Nanobody design against the Mobiluncus ribonuclease P protein

A histidine at the end of a helix marks this site on the protein component of ribonuclease P from Mobiluncus. The site spans that helix, the loop after it and a neighboring helical stretch. All structures and binding outcomes here come from computation, not experiment.

Target: MLAKANRLTRAQDFRQAMREGCHAHCHNMVFHQYLGNGSEPARIGFVVAKRFVKHATGRNLVKRRLRHLVRDRITEFPAGSLNVFYAKAGIAEVDYPQLENQIQILLRKMAHKQHGDRDFVSPSRSC

Starting nanobody: DVQLVESGGGLVQPGGSLRLSCAASESGFRLYTVAWYRQGPGEQRELVAVILRSGEADYADSVKGRFTISRDNAKNMVYLLMSNLRPEDTAVYYCNRSKNAPWGQGTQVTVSS

The predicted pose of the binder on its target:
């Protein structure tokens, strides 16, 4: 379970991450990250829209899997950051190992984007 | 605001080596992804290398094979080992946690015969 201090809960924080942050894409997700200048714990939130996962139970399952994977990697999120994983088409059909792989790719892409990106882009294996 | 502090610069001859160090201004601030940048005379600041907390690293093409970025998480330090230095590596070197975070003063590296 993701620690309470690491949960993004306020609508304004979701908006800040998605509108003012950087973003990176993979097959079934977009990752948004706004870097702050403070030292407070990183906060992570998840969006799974009805248009991609019709039933609430399915949406909750997707969110639970994502929370589990992010918890294991919490030290890879910068202090003071606001982070949103936005699920896209096909997310409910992705198995756990591939979901983990997509999160790893997104974190690497984001690290490069926050530092001015394109001259460093090593080939990512997919996405 | 936390900023990172650079040290270890100096004057070195072509083909020489230097190791730069990067620390947080506040001892309790844990480093995550850190990158080294450099700015030569009259030039824009450019990204040189990046290291993730895991130790995974990437480099600009101009320094691949010559520079090594590393970290010691127990000491909360990031380093840039520069080998086979060339005059075009002359610059002020900065480390930072993002391109938009506050910048330190940098450390001067001068490669000259």
């Amino acid at each position: 379970m993701l620690a309470k201090a690491n949960r993004l809960t306020r609508a304004q924080d979701f908006r800040q991450a998605m509108r003012e942050g950087c973003h990176a894409h993979c097959h079934n997700m977009v990752f948004h990250q706004y870097l702050g200048n403070g030292s407070e714990p990183a906060r992570i939130g998840f969006v799974v829209a009805k248009r991609f996962v019709k039933h609430a139970t399915g949406r909750n399952l997707v969110k639970r899997r994502l929370r589990h994977l992010v918890r294991d990697r919490i030290t890879e999120f910068p202090a003071g950051s606001l982070n949103v994983f936005y699920a896209k088409a096909g997310i409910a059909e992705v198995d756990y190992p591939q979901l983990e792989n997509q999160i790893q790719i997104l974190l690497r892409k984001m690290a490069h984007k926050q530092h001015g990106d394109r001259d460093f882009v090593s080939p990512s294996r997919s996405c | 605001d936390v900023q990172l502090v650079e040290s270890g610069g100096g004057l070195v001859q072509p083909g020489g080596s230097l190791r730069l160090s990067c620390a947080a201004s506040e001892s309790g601030f844990r480093l995550y992804t850190v990158a080294w940048y450099r700015q030569g005379p009259g030039e824009q600041r450019e990204l040189v290398a990046v290291i993730l907390r895991s130790g995974e690293a990437d480099y600009a093409d101009s320094v691949k094979g010559r520079f090594t970025i590393s970290r010691d998480n127990a000491k909360n330090m990031v380093y840039l080992l520069m080998s086979n230095l060339r005059p075009e590596d002359t610059a002020v070197y900065y480390c930072n946690r993002s391109k938009n975070a506050p910048w330190g003063q940098g450390t001067q590296v001068t490669v000259s015969s």

Numbering runs sequentially along each chain, without an antibody scheme. The histidine is target H115, which meets binder A35, Y37, L47, R97 and K99. Binder CDR2 faces target R108, A111 and H112, while Y32 in CDR1 covers target T75 through A79. Every mutation is made in the binder, and the baseline is the best design so far.

With D58->S in CDR2, binding is expected to fall far below the baseline. The aspartate lies against target H112 and hydrogen-bonds to it, whereas the variant cannot be placed reliably. Serine is shorter and uncharged, so it may be a poorer partner for the histidine.

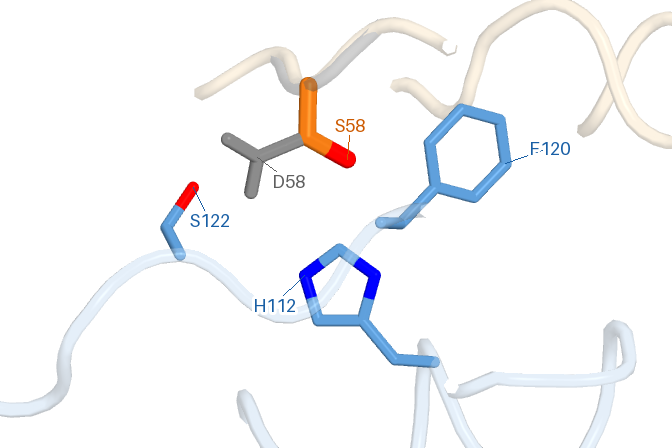
D58->S overlaid on the earlier pose near target H112 and F120, with the old side chain gray, the new one orange and target residues blue. In every panel, a dashed line is a polar contact in that particular model; a bond that most other predictions lack is treated as absent in the text.

Against the baseline, S98->Y in CDR3 is predicted to bind far more weakly. The serine only grazes target L35, Q114 and H115, and with tyrosine no dependable pose emerges. There may be too little room for a ring.

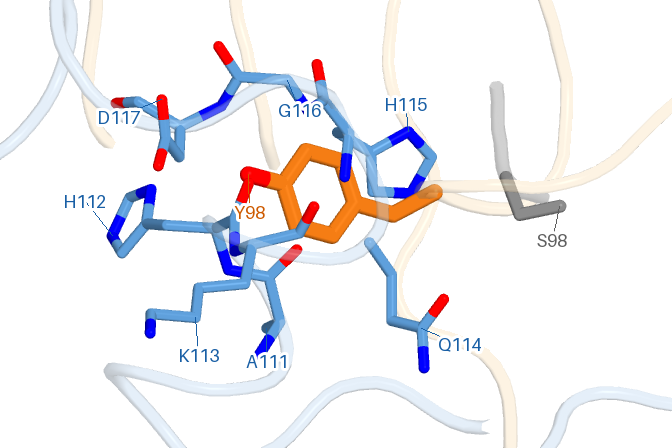
S98->Y overlaid on the earlier pose, with target A111 through D117.

For F29->H, D58->I and S98->W together, the computed result is a large loss. In the baseline, F29 in CDR1 touches target S39 and D58 bonds to target H112; the variant's placement is uncertain. Both the missing carboxylate and the bulk at 98 are suspects, but their effects cannot be separated.

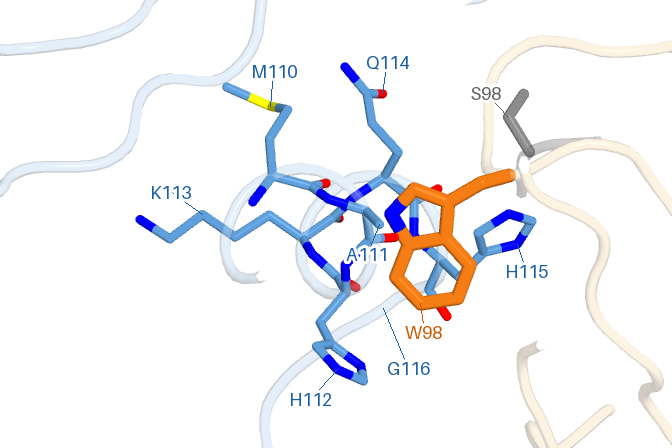
S98->W overlaid on the earlier pose, with target M110 through G116.

Looking at V50->Y in CDR2, the predicted verdict is strongly unfavorable. Valine rests against target F120, and the tyrosine variant finds no convincing fit. A much larger side chain plausibly crowds this part of the interface.

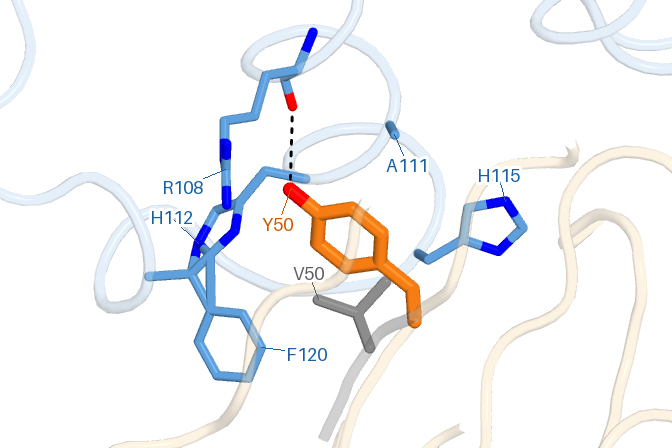
V50->Y with target H112, H115 and F120.

V50->H yields a much looser binder in the model. Again the valine contact with target F120 gives way to an unreliable pose. Histidine is smaller than tyrosine, but both are polar rings, which suggests a preference for something compact and nonpolar.

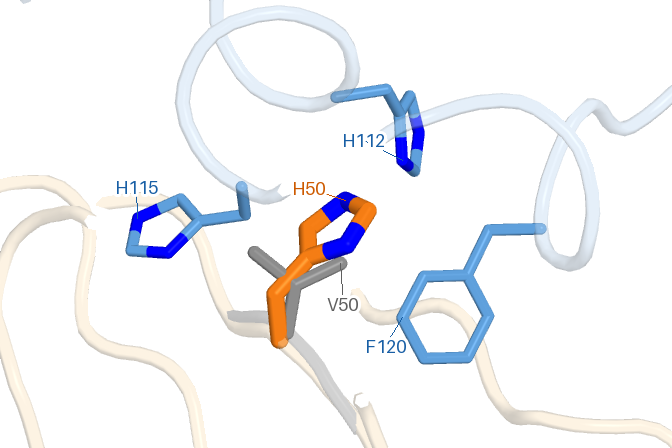
V50->H overlaid on the earlier pose, with target H112, H115 and F120.

Think of D58->L as a steep predicted downgrade. Leucine resembles aspartate in shape but cannot make its hydrogen bond to target H112, and no trustworthy complex results. Shape alone seems insufficient.

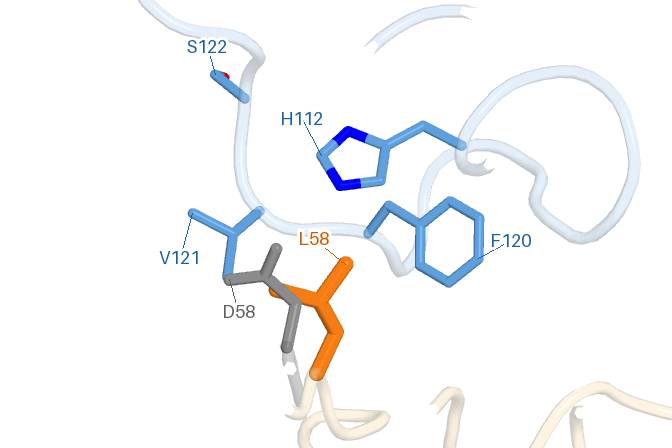
D58->L with target H112, F120 and S122.

With Y32->S, D58->S and S98->N combined, binding is expected to stay about level. S32 trades the tyrosine's broad coverage for a hydrogen bond to the backbone of target E76. S58 touches target F120 instead of H112, and N98 settles against target L35. Binder F29, R30 and L47 gain contacts, while Y37, L47 and K99 stop resting against target H115. The serine that is so costly alone is tolerated here, perhaps because the contacts rearrange. The starting design remains the baseline.

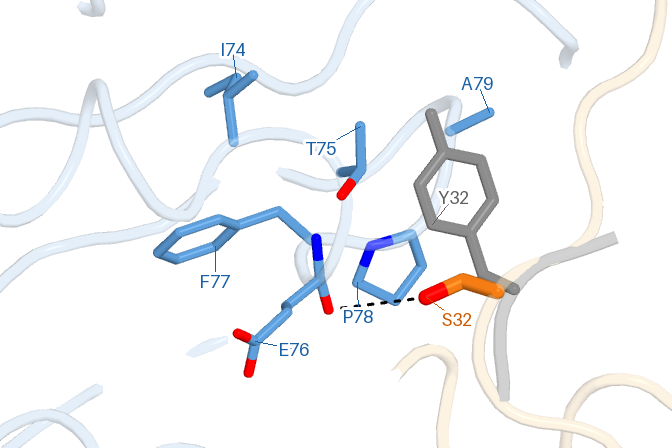
Y32->S with target I74 through A79.

Against the baseline, F29->A, E56->L and R97->K together are predicted to bind more strongly. A29 loses the contact with target S39. In CDR2, L56 exchanges a salt bridge to target R108 for contact with target Q104. In CDR3, K97 gives up the arginine's hydrogen bonds to target G36, N37 and H115, and binder D1 also leaves N37.

The gains lie elsewhere in CDR2: L52 reaches target L107, and the backbones of R53 and S54 bond to target E76. Better seating of this loop may outweigh the losses, though no single mutation can be credited. All three are carried forward.

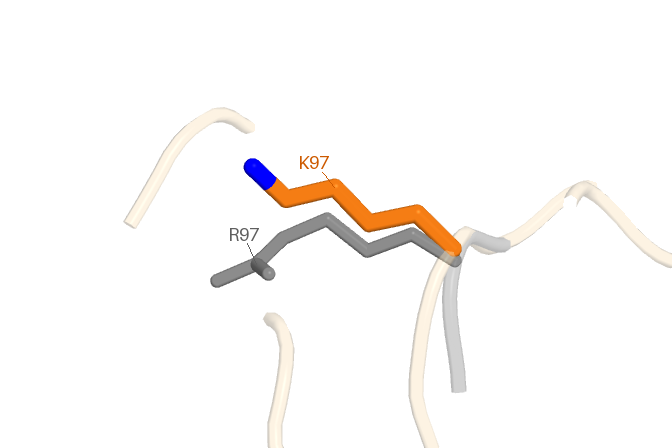
R97->K with the old binder overlaid on the new pose and no target residue near enough to draw.

For S54->D in CDR2, the computed result is a large loss. The serine's backbone bonds to target E76, while the aspartate variant has no reliable placement. Putting a negative charge beside that glutamate is a likely cause.

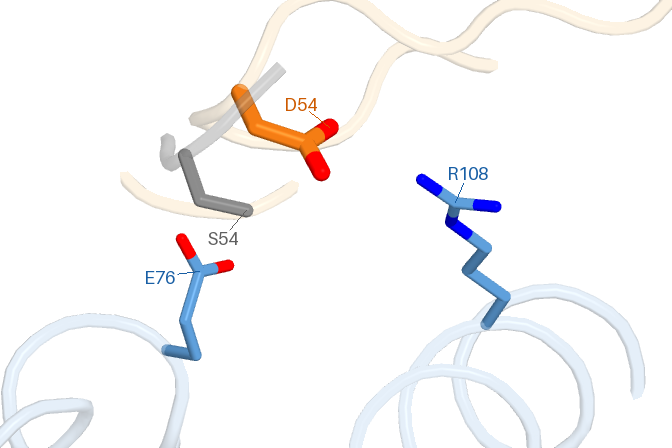
S54->D with target E76 and R108.

Looking at L52->I, R53->S and D58->T together, the predicted verdict is strongly unfavorable. In the baseline, these CDR2 residues engage target E76, L107 and A111 (L52), T75 and E76 (R53), and R108 and H112 (D58). The variant's pose is too uncertain to interpret, and any of the changes could contribute.

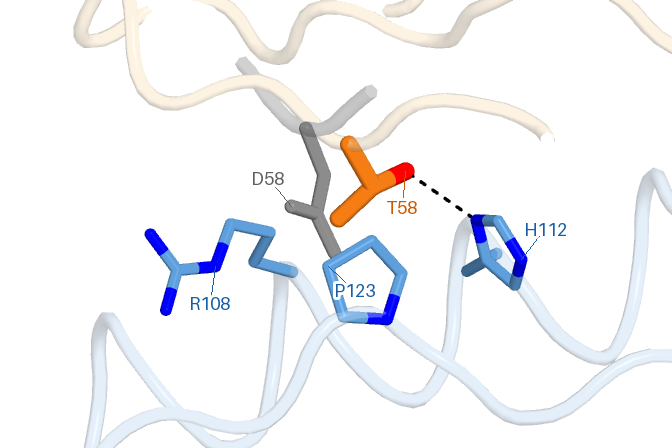
D58->T with target R108, H112 and P123.

R53->Y yields a tighter binder in the model. Like arginine, tyrosine lies against target T75 and bonds through its backbone to E76. Binder K99 also gains a hydrogen bond to the backbone of target G116. The rigid ring may suit T75 better, although the unchanged local contacts do not explain the gain. This becomes the baseline.

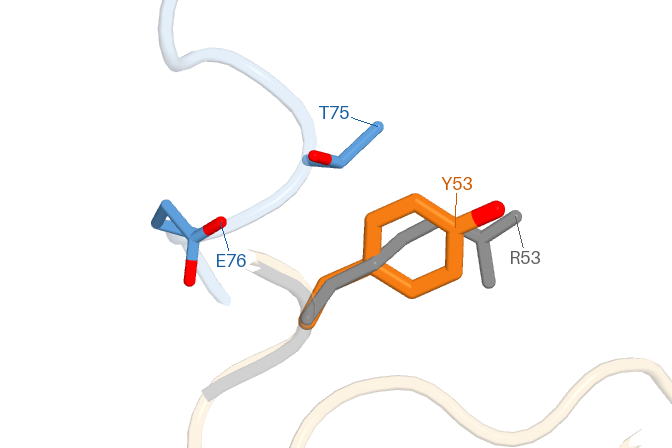
R53->Y with target T75 and E76.

Think of K99->I in CDR3 as a predicted upgrade. Lysine touches target H115 and bonds to G116, but its positive charge sits close to target R118. Isoleucine instead nestles against R118 and F120, probably replacing repulsion with nonpolar contact. The mutation is kept.

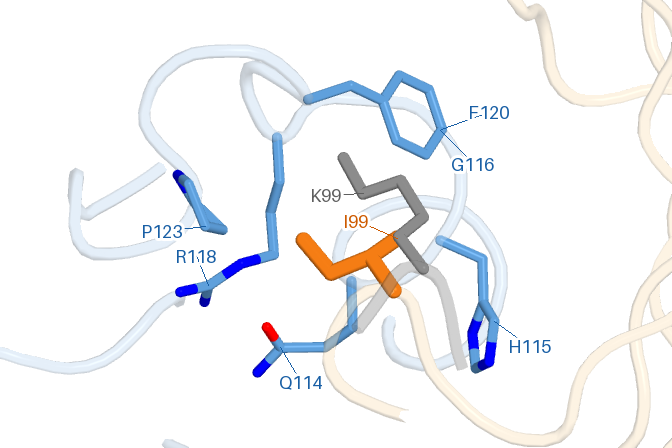
K99->I with target H115, G116, R118 and F120.

With A35->V in CDR1, binding is expected to stay about level. Either residue touches target H115, but with valine, binder Y37 and V50 no longer rest against that histidine. The added bulk seems merely to redistribute contact, and alanine stays.

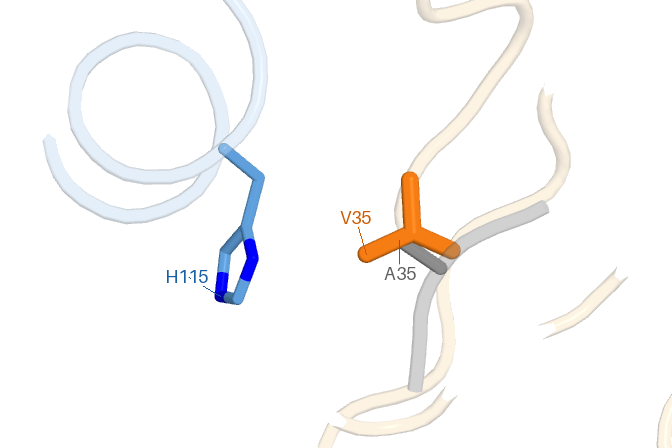
A35->V with target H115.

Against the baseline, D58->M is predicted to bind far more weakly. The aspartate now forms a salt bridge with target R108 as well as its hydrogen bond to H112. Methionine cannot reproduce this polar pairing, which may be why the variant has no dependable pose.

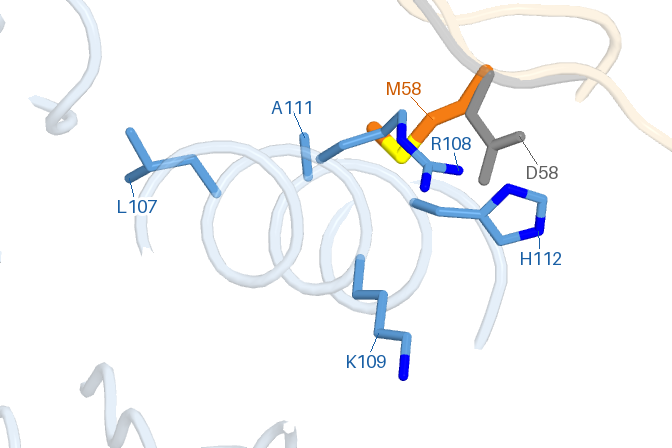
D58->M overlaid on the earlier pose, with target R108, A111 and H112.

For T33->S, Y53->G and I99->F together, the computed result is a gain, and the pose shifts. In CDR1, T33 only brushes target E76 and H115, whereas S33 hydrogen-bonds to H115 through backbone and side chain. G53 loses the hold on target T75 and E76. F99 leaves target R118 and F120 to lie against H115 and G116, pairing its backbone with that of Q114.

Binder Y32 adds contact with target F77 and P78 and a bond to the backbone of A79, while L47 withdraws from target H112, H115 and G116. Closer engagement of H115 may explain the gain, but the mutations share the credit only as a set. All enter the baseline.

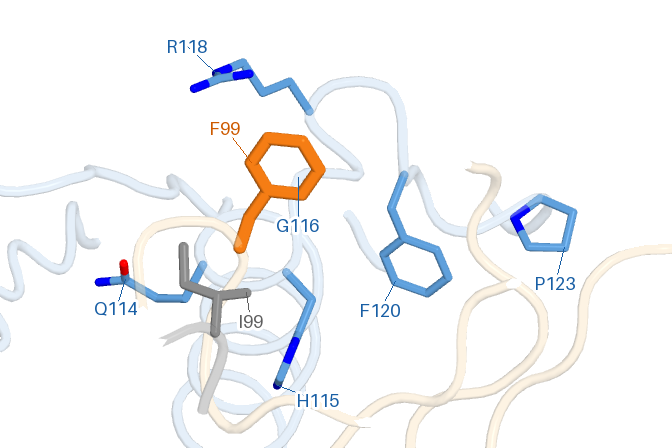
I99->F with target Q114, H115, G116, R118 and F120.

Looking at G53->Y, the predicted verdict is favorable. Glycine scarcely reaches target E76, while tyrosine restores the contact with T75 and the backbone bond to E76. Binder L52 regains target E76 and L107, and S54 bonds to E76. The ring appears to help seat CDR2, suggesting that the previous variant improves despite its glycine. Tyrosine is carried forward.

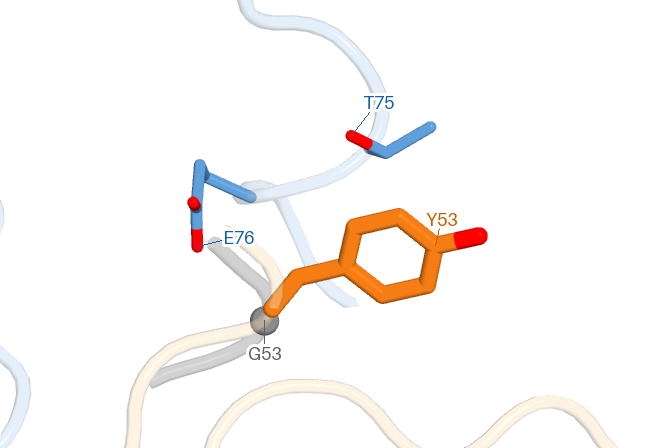
G53->Y with target T75 and E76.

R30->K in CDR1 yields a much looser binder in the model. Both side chains are positive, and both only skim target T75. Binder V50 gains contact with target A111 and H115, and D58 shifts its close contact from target F120 to R108. These small changes do not explain so large a loss, and arginine stays.

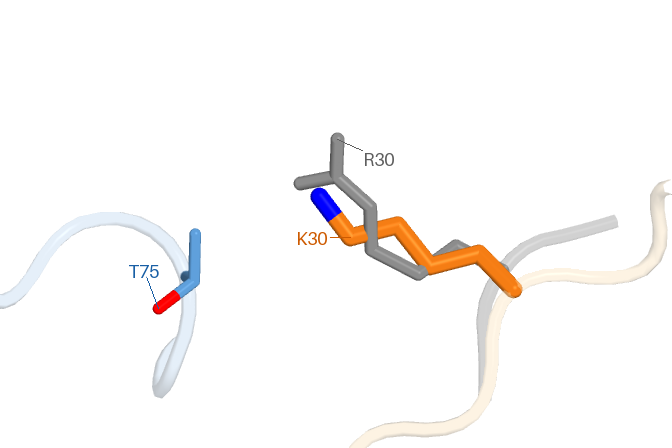
R30->K with target T75.

The best design is the G53->Y variant, which differs from the start by F29->A, T33->S, R53->Y, E56->L, R97->K and K99->F. It is predicted to bind far better than the start, and its interface is modelled with confidence.

Final nanobody: DVQLVESGGGLVQPGGSLRLSCAASESGARLYSVAWYRQGPGEQRELVAVILYSGLADYADSVKGRFTISRDNAKNMVYLLMSNLRPEDTAVYYCNKSFNAPWGQGTQVTVSS

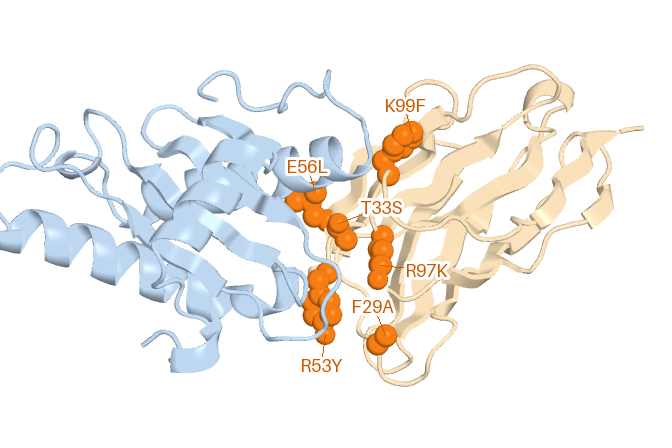
The final complex, with the target pale blue, the binder pale orange and side chains that differ from the start as orange spheres.

The predictions favor a binder that surrounds target H115, with hydrogen bonds from S33 and Y37, a small residue at 35 and an uncharged, nonpolar side chain at 99. Along the same helix, target R108 and H112 favor aspartate at binder 58, whose replacement is tolerated only in one combination. Binder V50, L52 and L56 supply aliphatic contact with the helix from L107 to H112. Across target T75 through A79, the best design uses tyrosines at 32 and 53 and a serine at 54, with CDR2 bonding to E76.

The predictions argue against polar rings at binder 50, large aromatics at 98, an acid at 54 beside target E76 and a positive charge at 99 near target R118. They also favor arginine over lysine at binder 30, although its contacts do not show why.